Side-chain swaps in a minibinder against an Actinomycetes methyltransferase small domain-containing protein

The target is a methyltransferase small domain-containing protein from Actinomycetes.

Target sequence: MPRHLQAQYGPVGVSYTEELDGGGNTFGRAYAPFVERHLGHVGSAFEWCAGPGFIGFSLLAAGLCTSLDLGDLNPASQAVVDRTVKANGLENQVRFHLSDSFAQVPADLRWDLIVGNPPHVNAAAPASEYQHSHSPLIWKDTDWSIHRDFYAAAPGFLNPGGSILIQENHRFSAPEDFMQMIEDAGLEVVGSFGCGPGFEDYYFLWSRLPEGAR

Starting binder sequence: MDEKTIKEFLKTFDTSGVTEEEIDELAELLAKLQSGEEPLEDSDIDKIRKIFKKIKKLPPISIEQFLEENS

Predicted complex (target, then binder):
């Protein structure tokens, strides 16, 4: 049976289960220091593939965004997010979208920052003990189709000058795997960056909607 | 949420592009995904995504609002 757990991010206690944590409570903790240093406070943020929302809630808890939207396909994510929101009194700052990427998100919503810890492995079948033991939704993105759909849609959900900051894993990809889909979407690649000490396997891929776009 | 509640929530979107049987299938599969106790295969995940993409982007109410209105 899944165990209901809690992780603390400053004043925010985040409810979760082990099955929902794709790394947000570990290597996803690299986001807040990176955002603070390179972006500062953003008005609004969206977390793609949110799970329990560790990344998004860590940004909110650090005062790095004023509002937070979370998107996930799994209703279990909705359940733990609702628990977190209620327990912390965040009803006026946080919204959850049961959605495949942006498909069920209202088309008029725009954010200053989109973050996410998506499935990292471009494979057709599991090859490791981890991959055999975890839901494909956690690790698998055959032919990068999930990433392609995300980057194709994401510009429509960014304010001008808004950023996309996606965490990836050097074991399974390199920045060049995503360059063409990012450029085809009309986004600028700002660069790729290490996630800091203790997270050497991971990198951030930072892209941005130009301020003059349209 | 149980399967019945998931199905009722899905109907708060514009479902004109899907059949009642497709909504039933989607609700069943999302309930299984949510439970984590029954493994989903790749084909089940593909089916979830195929059906869900036919549901139109309307300004949906949140699950929190839905549950409050239907309690």
């Amino acid at each position: 049976m899944p165990r209901h757990l809690q992780a603390q991010y400053g004043p925010v206690g985040v409810s979760y289960t082990e099955e929902l944590d794709g790394g947000g409570n570990t290597f996803g903790r690299a986001y807040a220091p990176f955002v603070e240093r390179h972006l500062g406070h953003v008005g609004s943020a969206f977390e793609w593939c949110a799970g329990p929302g560790f990344i998004g809630f860590s940004l909110l808890a650090a005062g790095l965004c004023t509002s937070l939207d979370l998107g996930d396909l799994n209703p279990a994510s909705q359940a733990v997010v609702d628990r977190t929101v209620k327990a912390n009194g965040l009803e006026n700052q946080v919204r959850f979208h049961l959605s495949d990427s942006f498909a069920q998100v209202p088309a008029d919503l725009r954010w200053d920052l989109i973050v996410g810890n998506p499935p990292h492995v471009n494979a057709a079948a599991p090859a490791s003990e981890y991959q055999h033991s975890h839901s494909p939704l956690i690790w698998k993105d055959t032919d990068w189709s999930i990433h392609r759909d995300f980057y194709a849609a994401a510009p429509g959900f960014l304010n001008p000058g808004g950023s996309i900051l996606i965490q990836e894993n050097h074991r399974f990809s390199a920045p060049e795997d995503f360059m063409q889909m990012i450029e085809d979407a009309g986004l600028e690649v700002v660069g790729s960056f290490g996630c800091g000490p203790g997270f050497e396997d991971y990198y951030f891929l930072w892209s941005r909607l130009p301020e003059g776009a349209r | 949420m149980d399967e019945k509640t998931i199905k009722e929530f899905l109907k708060t979107f514009d479902t004109s592009g899907v059949t009642e049987e497709e909504i039933d299938e989607l609700a069943e599969l999302l309930a299984k995904l949510q439970s984590g106790e029954e493994p989903l295969e790749d084909s089940d995940i593909d089916k979830i995504r195929k059906i869900f993409k036919k549901i139109k982007k309307l300004p949906p109410i949140s699950i929190e609002q839905f549950l409050e209105e239907n309690s």

All structures and outcomes below are computed predictions, and none has been checked by experiment.

1. The binder swaps D42->I and I48->F, both in helix 3, are together predicted to destabilize the complex. In the starting design, which remains the baseline, D42 forms a salt bridge with target K140 and I48 rests against target L73. The variant cannot be placed reliably on the target. Losing the charge pair or crowding the site with a ring could each be responsible.

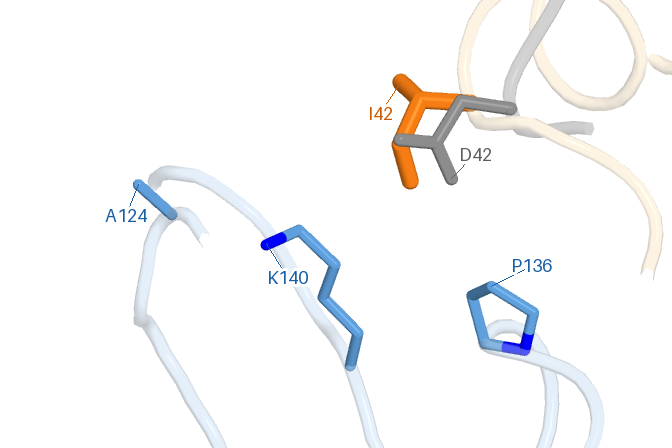
D42->I near target A124, P136 and K140, with the old side chain in gray, the new one in orange and target residues in blue. In every panel, a dashed line is a polar contact in that particular model; only those that persist from model to model count as bonds in the text.

2. With D42->E alone, the modelled interface is about as good as before. The longer acid keeps the salt bridge to target K140, lies against that residue and hydrogen-bonds to target T142, while binder K57 gains contact with target Q104 and V105. These additions bring no clear benefit, and D42 stays.

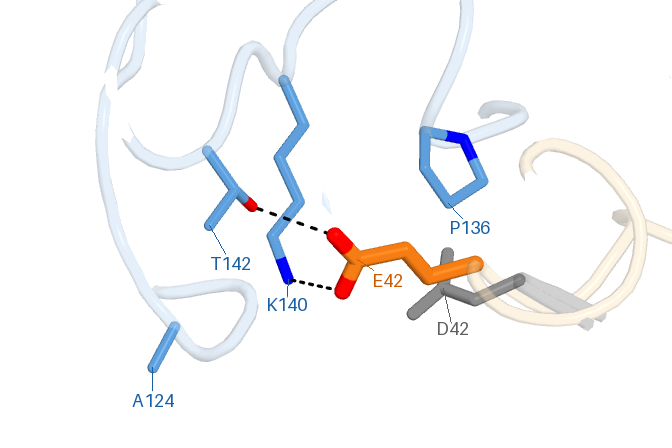
D42->E beside target P136, K140 and T142.

3. Combining K53->R in helix 3, P59->A in the following loop and E64->S in helix 4 is predicted to stabilize the complex. Binder K53 pairs only with target D149, whereas arginine, with its broad charged group, bridges to both D100 and D149. S64 removes a negative charge from beside target D82, touches that residue and makes a backbone hydrogen bond with it. Binder position 59 has no steady contact in either form. A better match to the target's acidic surface is plausible, though no swap is isolated. All three enter the baseline.

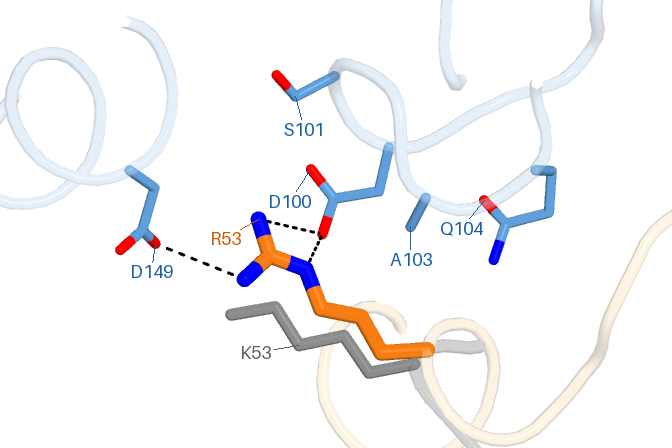
K53->R with target D100, Q104 and D149.

4. F52->D, in helix 3, makes the modelled interface deteriorate sharply. The baseline phenylalanine nestles among target L73, L98, S99 and Q104, with a backbone hydrogen bond to Q104. The variant has no dependable docked arrangement, probably because a short, charged side chain is costly to bury against leucines. F52 is kept.

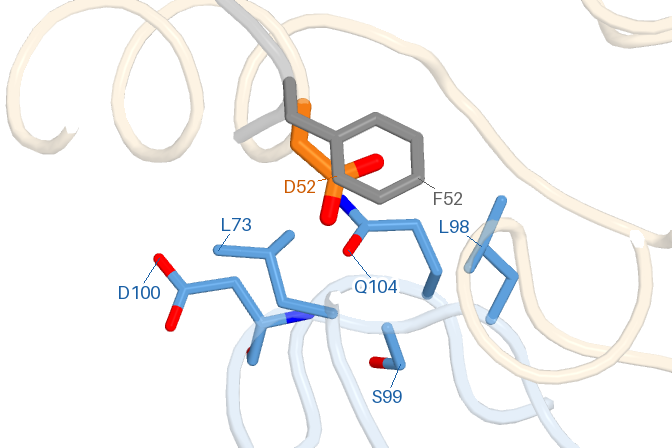
F52->D, overlaid on the baseline pose, among target L73, L98, S99, D100 and Q104.

5. Pairing L30->F in helix 2 with F52->E is predicted to destabilize the complex. Binder L30 normally leans on target P75, but the variant's position is too uncertain to assign contacts. An acid at binder position 52 again seems ill suited to the target's leucines and nearby D100, although the bulkier F30 may contribute. Neither swap is retained.

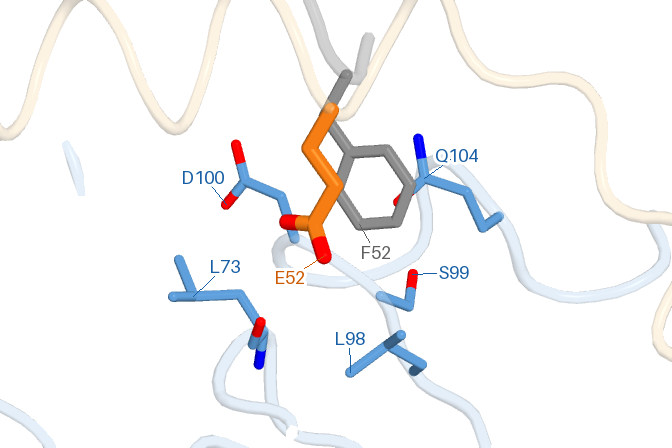
F52->E with target L73, L98, D100 and Q104.

6. E68->R, in helix 4, leaves predicted stability essentially unchanged. The glutamate only grazes target K86, and the arginine finds no steady partner, which suggests that charge matters little at this peripheral site. The baseline keeps E68.

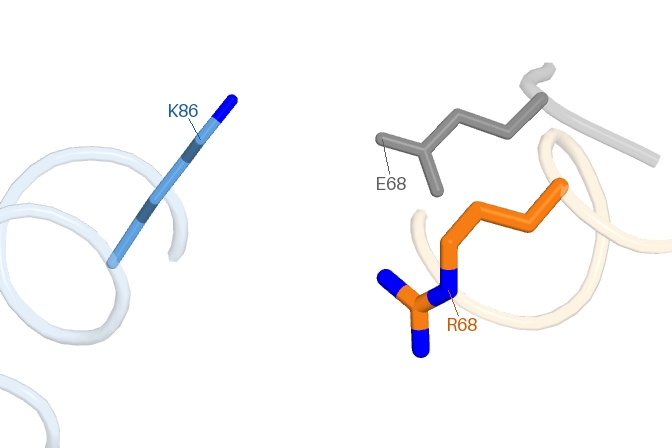
E68->R near target K86.

7. After L40->T, in the loop before helix 3, the modelled interface neither improves nor deteriorates appreciably. Leucine brushes target P136, and threonine makes similarly faint contact with target S135 and P136, so there appears to be little packing to lose. L40 remains.

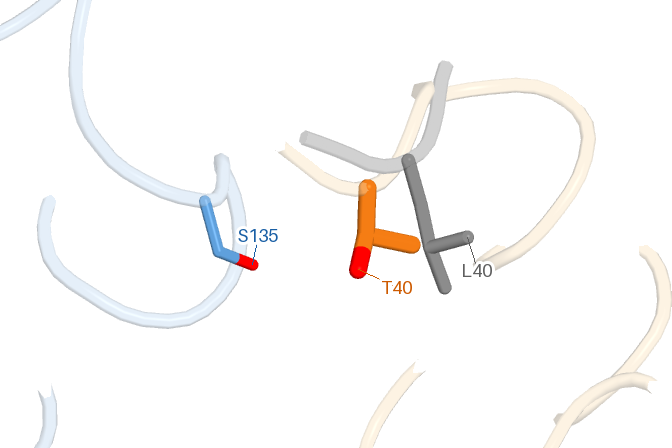
L40->T next to target S135.

8. F52->L together with the loop swap S62->H is predicted to destabilize the complex severely. Binder S62 only skims target Q78 and D82 in the baseline, and no trustworthy placement emerges for the variant. Branched leucine may fit poorly where the ring meets target L73 and L98, despite being hydrophobic, but the larger H62 could also be at fault. Both are discarded.

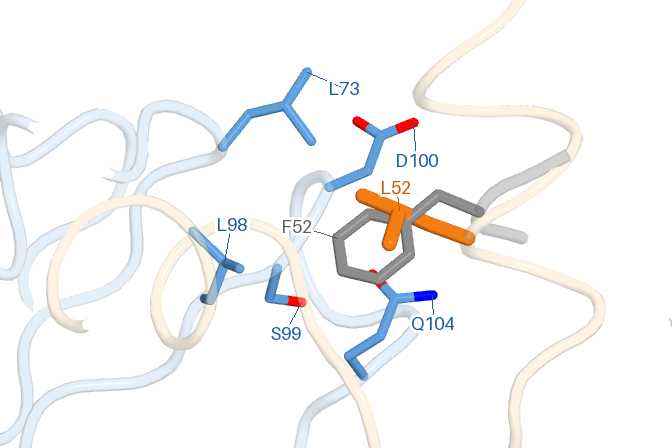
F52->L, superimposed on the baseline pose, with target L73, L98, S99 and Q104.

9. With L33->Q in helix 2, the modelled interface deteriorates. Leucine touches both target N74 and L137, while glutamine keeps only N74. The polar amide is presumably a poor partner for the hydrophobic target L137, and the baseline retains L33.

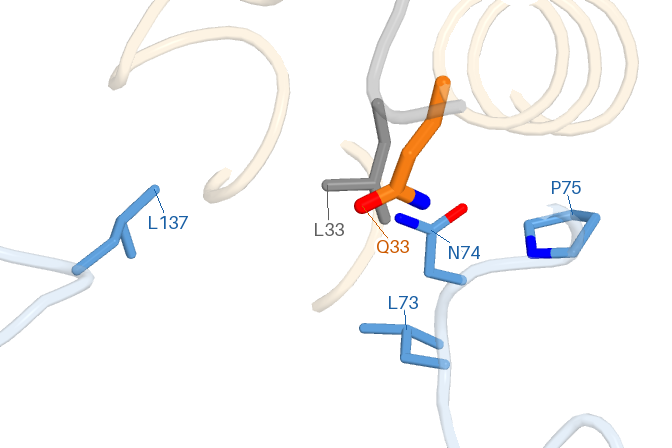
L33->Q among target L73, N74, P75 and L137.

10. K57->P, in the loop after helix 3, is predicted to stabilize the complex greatly. Where lysine contacts only target Q104, proline lies along Q104, V105 and P106. Its compact nonpolar ring seems to suit this stretch of target loop, and it may also stiffen the binder's backbone in a useful shape. This variant becomes the baseline.

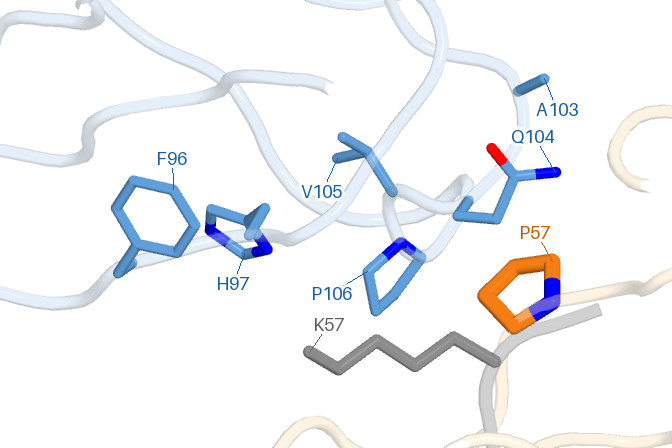
K57->P alongside target Q104, V105 and P106.

11. The swap P39->I, in the loop before helix 3, has little effect on predicted stability. Proline already sits against target H134, and isoleucine extends the contact to target S133. The wider reach yields no evident advantage, so P39 is kept.

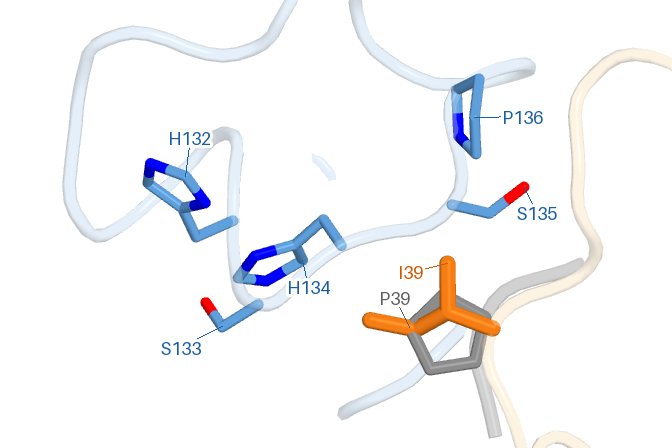
P39->I beside target S133, H134 and S135.

12. When L33->I and Q34->R in helix 2 are combined with R49->K in helix 3, the modelled interface deteriorates markedly. In the baseline, L33 contacts target N74 and L137, Q34 meets target P75 and A76, and R49 forms salt bridges with target D100 and D149. The variant cannot be docked with confidence. Isoleucine branches differently from leucine, and lysine may span two acids less readily than arginine, but the effects of the three swaps cannot be separated. None is carried forward.

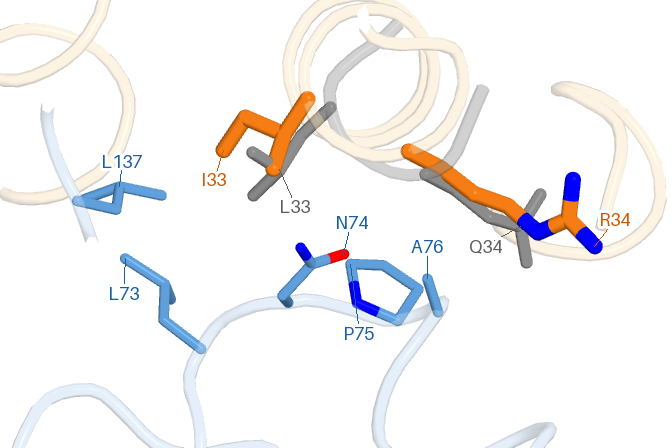
L33->I and Q34->R with target N74, P75, A76 and L137.

13. I6->W in helix 1, together with Q34->R, is predicted to destabilize the complex strongly. Binder I6 scarcely reaches target P75, whereas tryptophan presses on both P75 and L98. R34 hydrogen-bonds to the backbone of target P75 and contacts A79 in place of A76. Elsewhere, binder L33 gains target P75, and binder R49 gains target L73 and I146. However, binder F9 loses target L98, binder I45 loses target P136, and R49 loses its salt bridge to target D149. The added bulk appears to displace contacts worth more than those it creates, though neither swap is tested alone. The baseline stands.

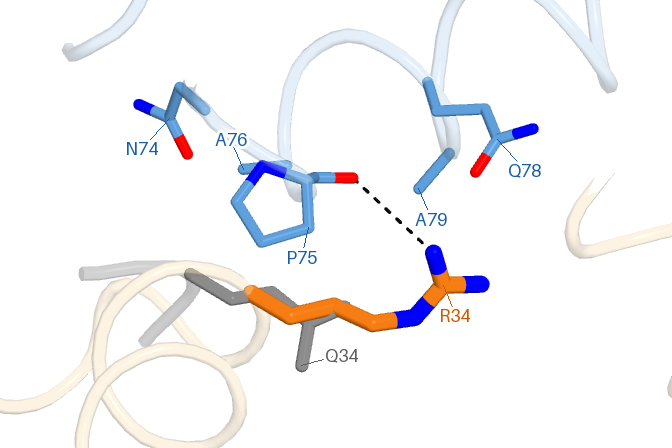
Q34->R near target P75, A76 and A79.

14. With F52->M and the loop swap L58->G, the modelled interface improves. Methionine gives up target L98 but keeps L73, S99 and Q104, including the backbone hydrogen bond. Binder position 58 has no steady contact before or after, and binder S64 regains packing against target D82. A flexible, unbranched hydrophobic chain may fit well, or glycine may ease the loop beside binder P57; the contacts alone do not explain the gain. Both swaps join the baseline.

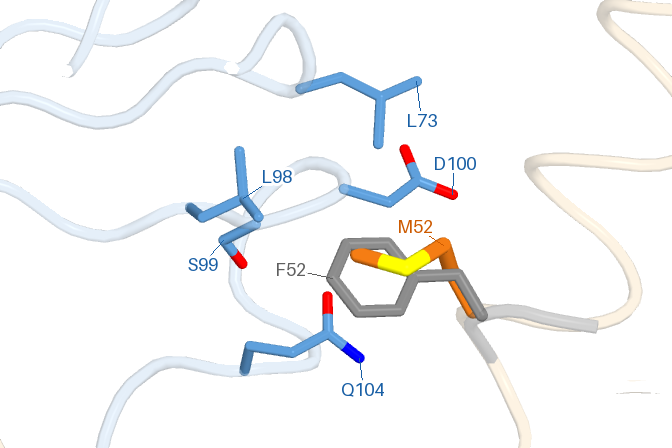
F52->M among target L73, L98, S99 and Q104.

15. I63->F, in helix 4, leaves the complex about as stable as before in the prediction. Isoleucine touches target P75 and Q78, while phenylalanine touches only Q78. More hydrophobic bulk seems to offer nothing here, and the swap is not adopted.

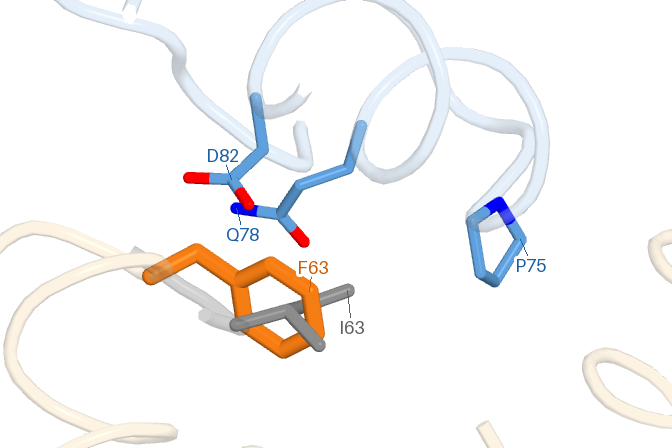
I63->F with target P75, Q78 and D82.

16. K56->P, in the loop after helix 3, is predicted to destabilize the complex. Either residue makes only glancing contact with target A103. Farther away, binder P39 gains target S133, while binder S64 loses its packing and backbone hydrogen bond with target D82. A proline directly before binder P57 may constrain the loop and shift helix 4. K56 stays.

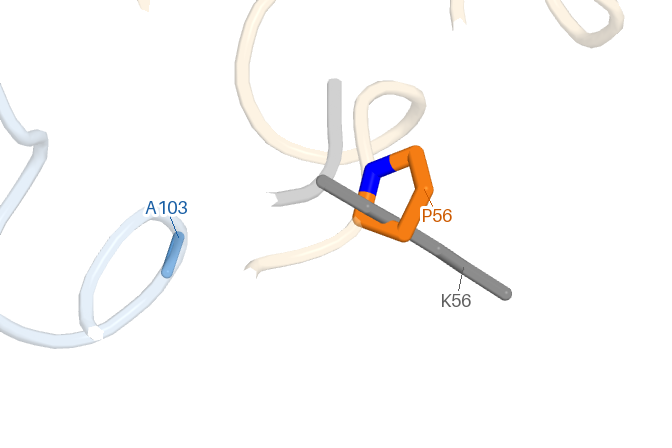
K56->P next to target A103.

17. On swapping I63->R, the modelled interface improves. Arginine leaves target P75, lies along Q78, A79 and D82, and forms a salt bridge with D82. Binder F9 also gains target Q78. Binder S64 loses its packing and backbone hydrogen bond with target D82, but the new charge pair on this target helix probably outweighs that loss. R63 enters the baseline.

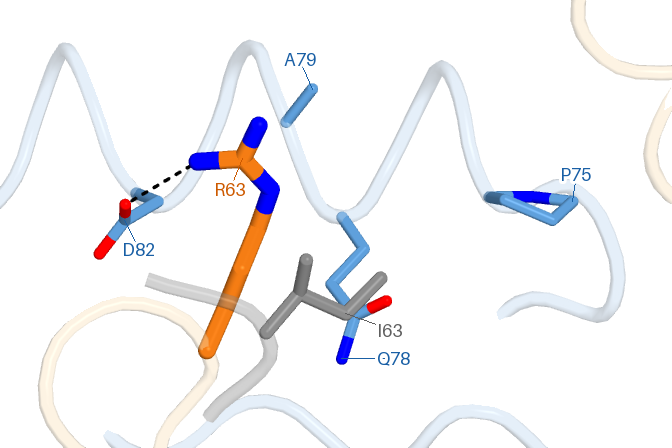
I63->R with target P75, Q78, A79 and D82.

18. The loop swap L40->Q makes the modelled interface deteriorate. Leucine only brushes target S135 and P136, whereas glutamine settles against S135, and binder D42 gains packing against target P136 and K140. These contacts do not explain the result, nor does polarity alone, since threonine is tolerated here. L40 is retained.

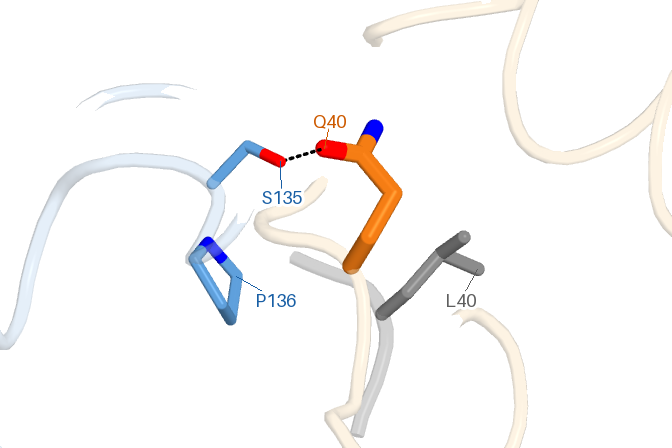
L40->Q beside target S135 and P136.

The best design is the baseline from trial 17, carrying F52->M, K53->R, K57->P, L58->G, P59->A, I63->R and E64->S. Its interface is modelled with confidence, and its complex is predicted to be far more stable than that of the starting design.

Final binder sequence: MDEKTIKEFLKTFDTSGVTEEEIDELAELLAKLQSGEEPLEDSDIDKIRKIMRKIKPGAPISRSQFLEENS

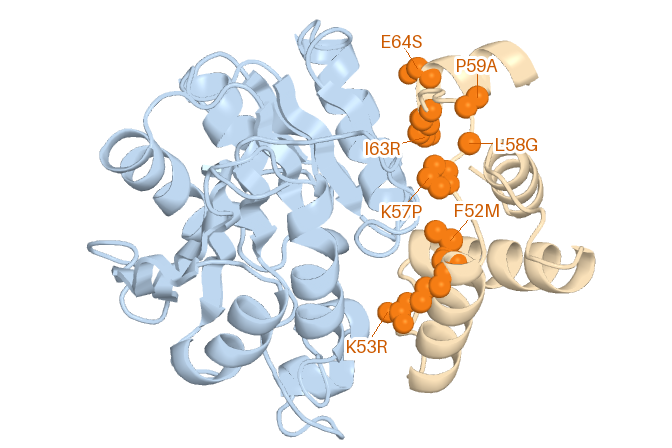
The whole final complex, with the target in pale blue, the binder in pale orange and side chains that differ from the start as orange spheres.

The predictions favor a binder that combines nonpolar packing with complementary charge. Binder I48 and M52 cover target L73, binder L33 and I45 meet target L137, and binder F9, F13 and L30 rest on target L98, Q104 and P75, respectively. Position 52 accommodates phenylalanine or methionine, the latter tested only alongside G58. Proline at binder position 57, against target Q104 to P106, gives the largest predicted gain from a single swap. Arginines at binder positions 49 and 53 pair with target D100 and D149, while arginine at 63 and a neutral serine at 64 engage target D82. Either acid at binder position 42 serves target K140.

The predictions disfavor an acid at binder position 52, glutamine at 33 or 40, and proline at 56. Leucine at 52, isoleucine at 33 or 42, lysine at 49, histidine at 62 and larger side chains at 6, 30, 34 or 48 also warrant caution, although each is seen only in combination with other swaps.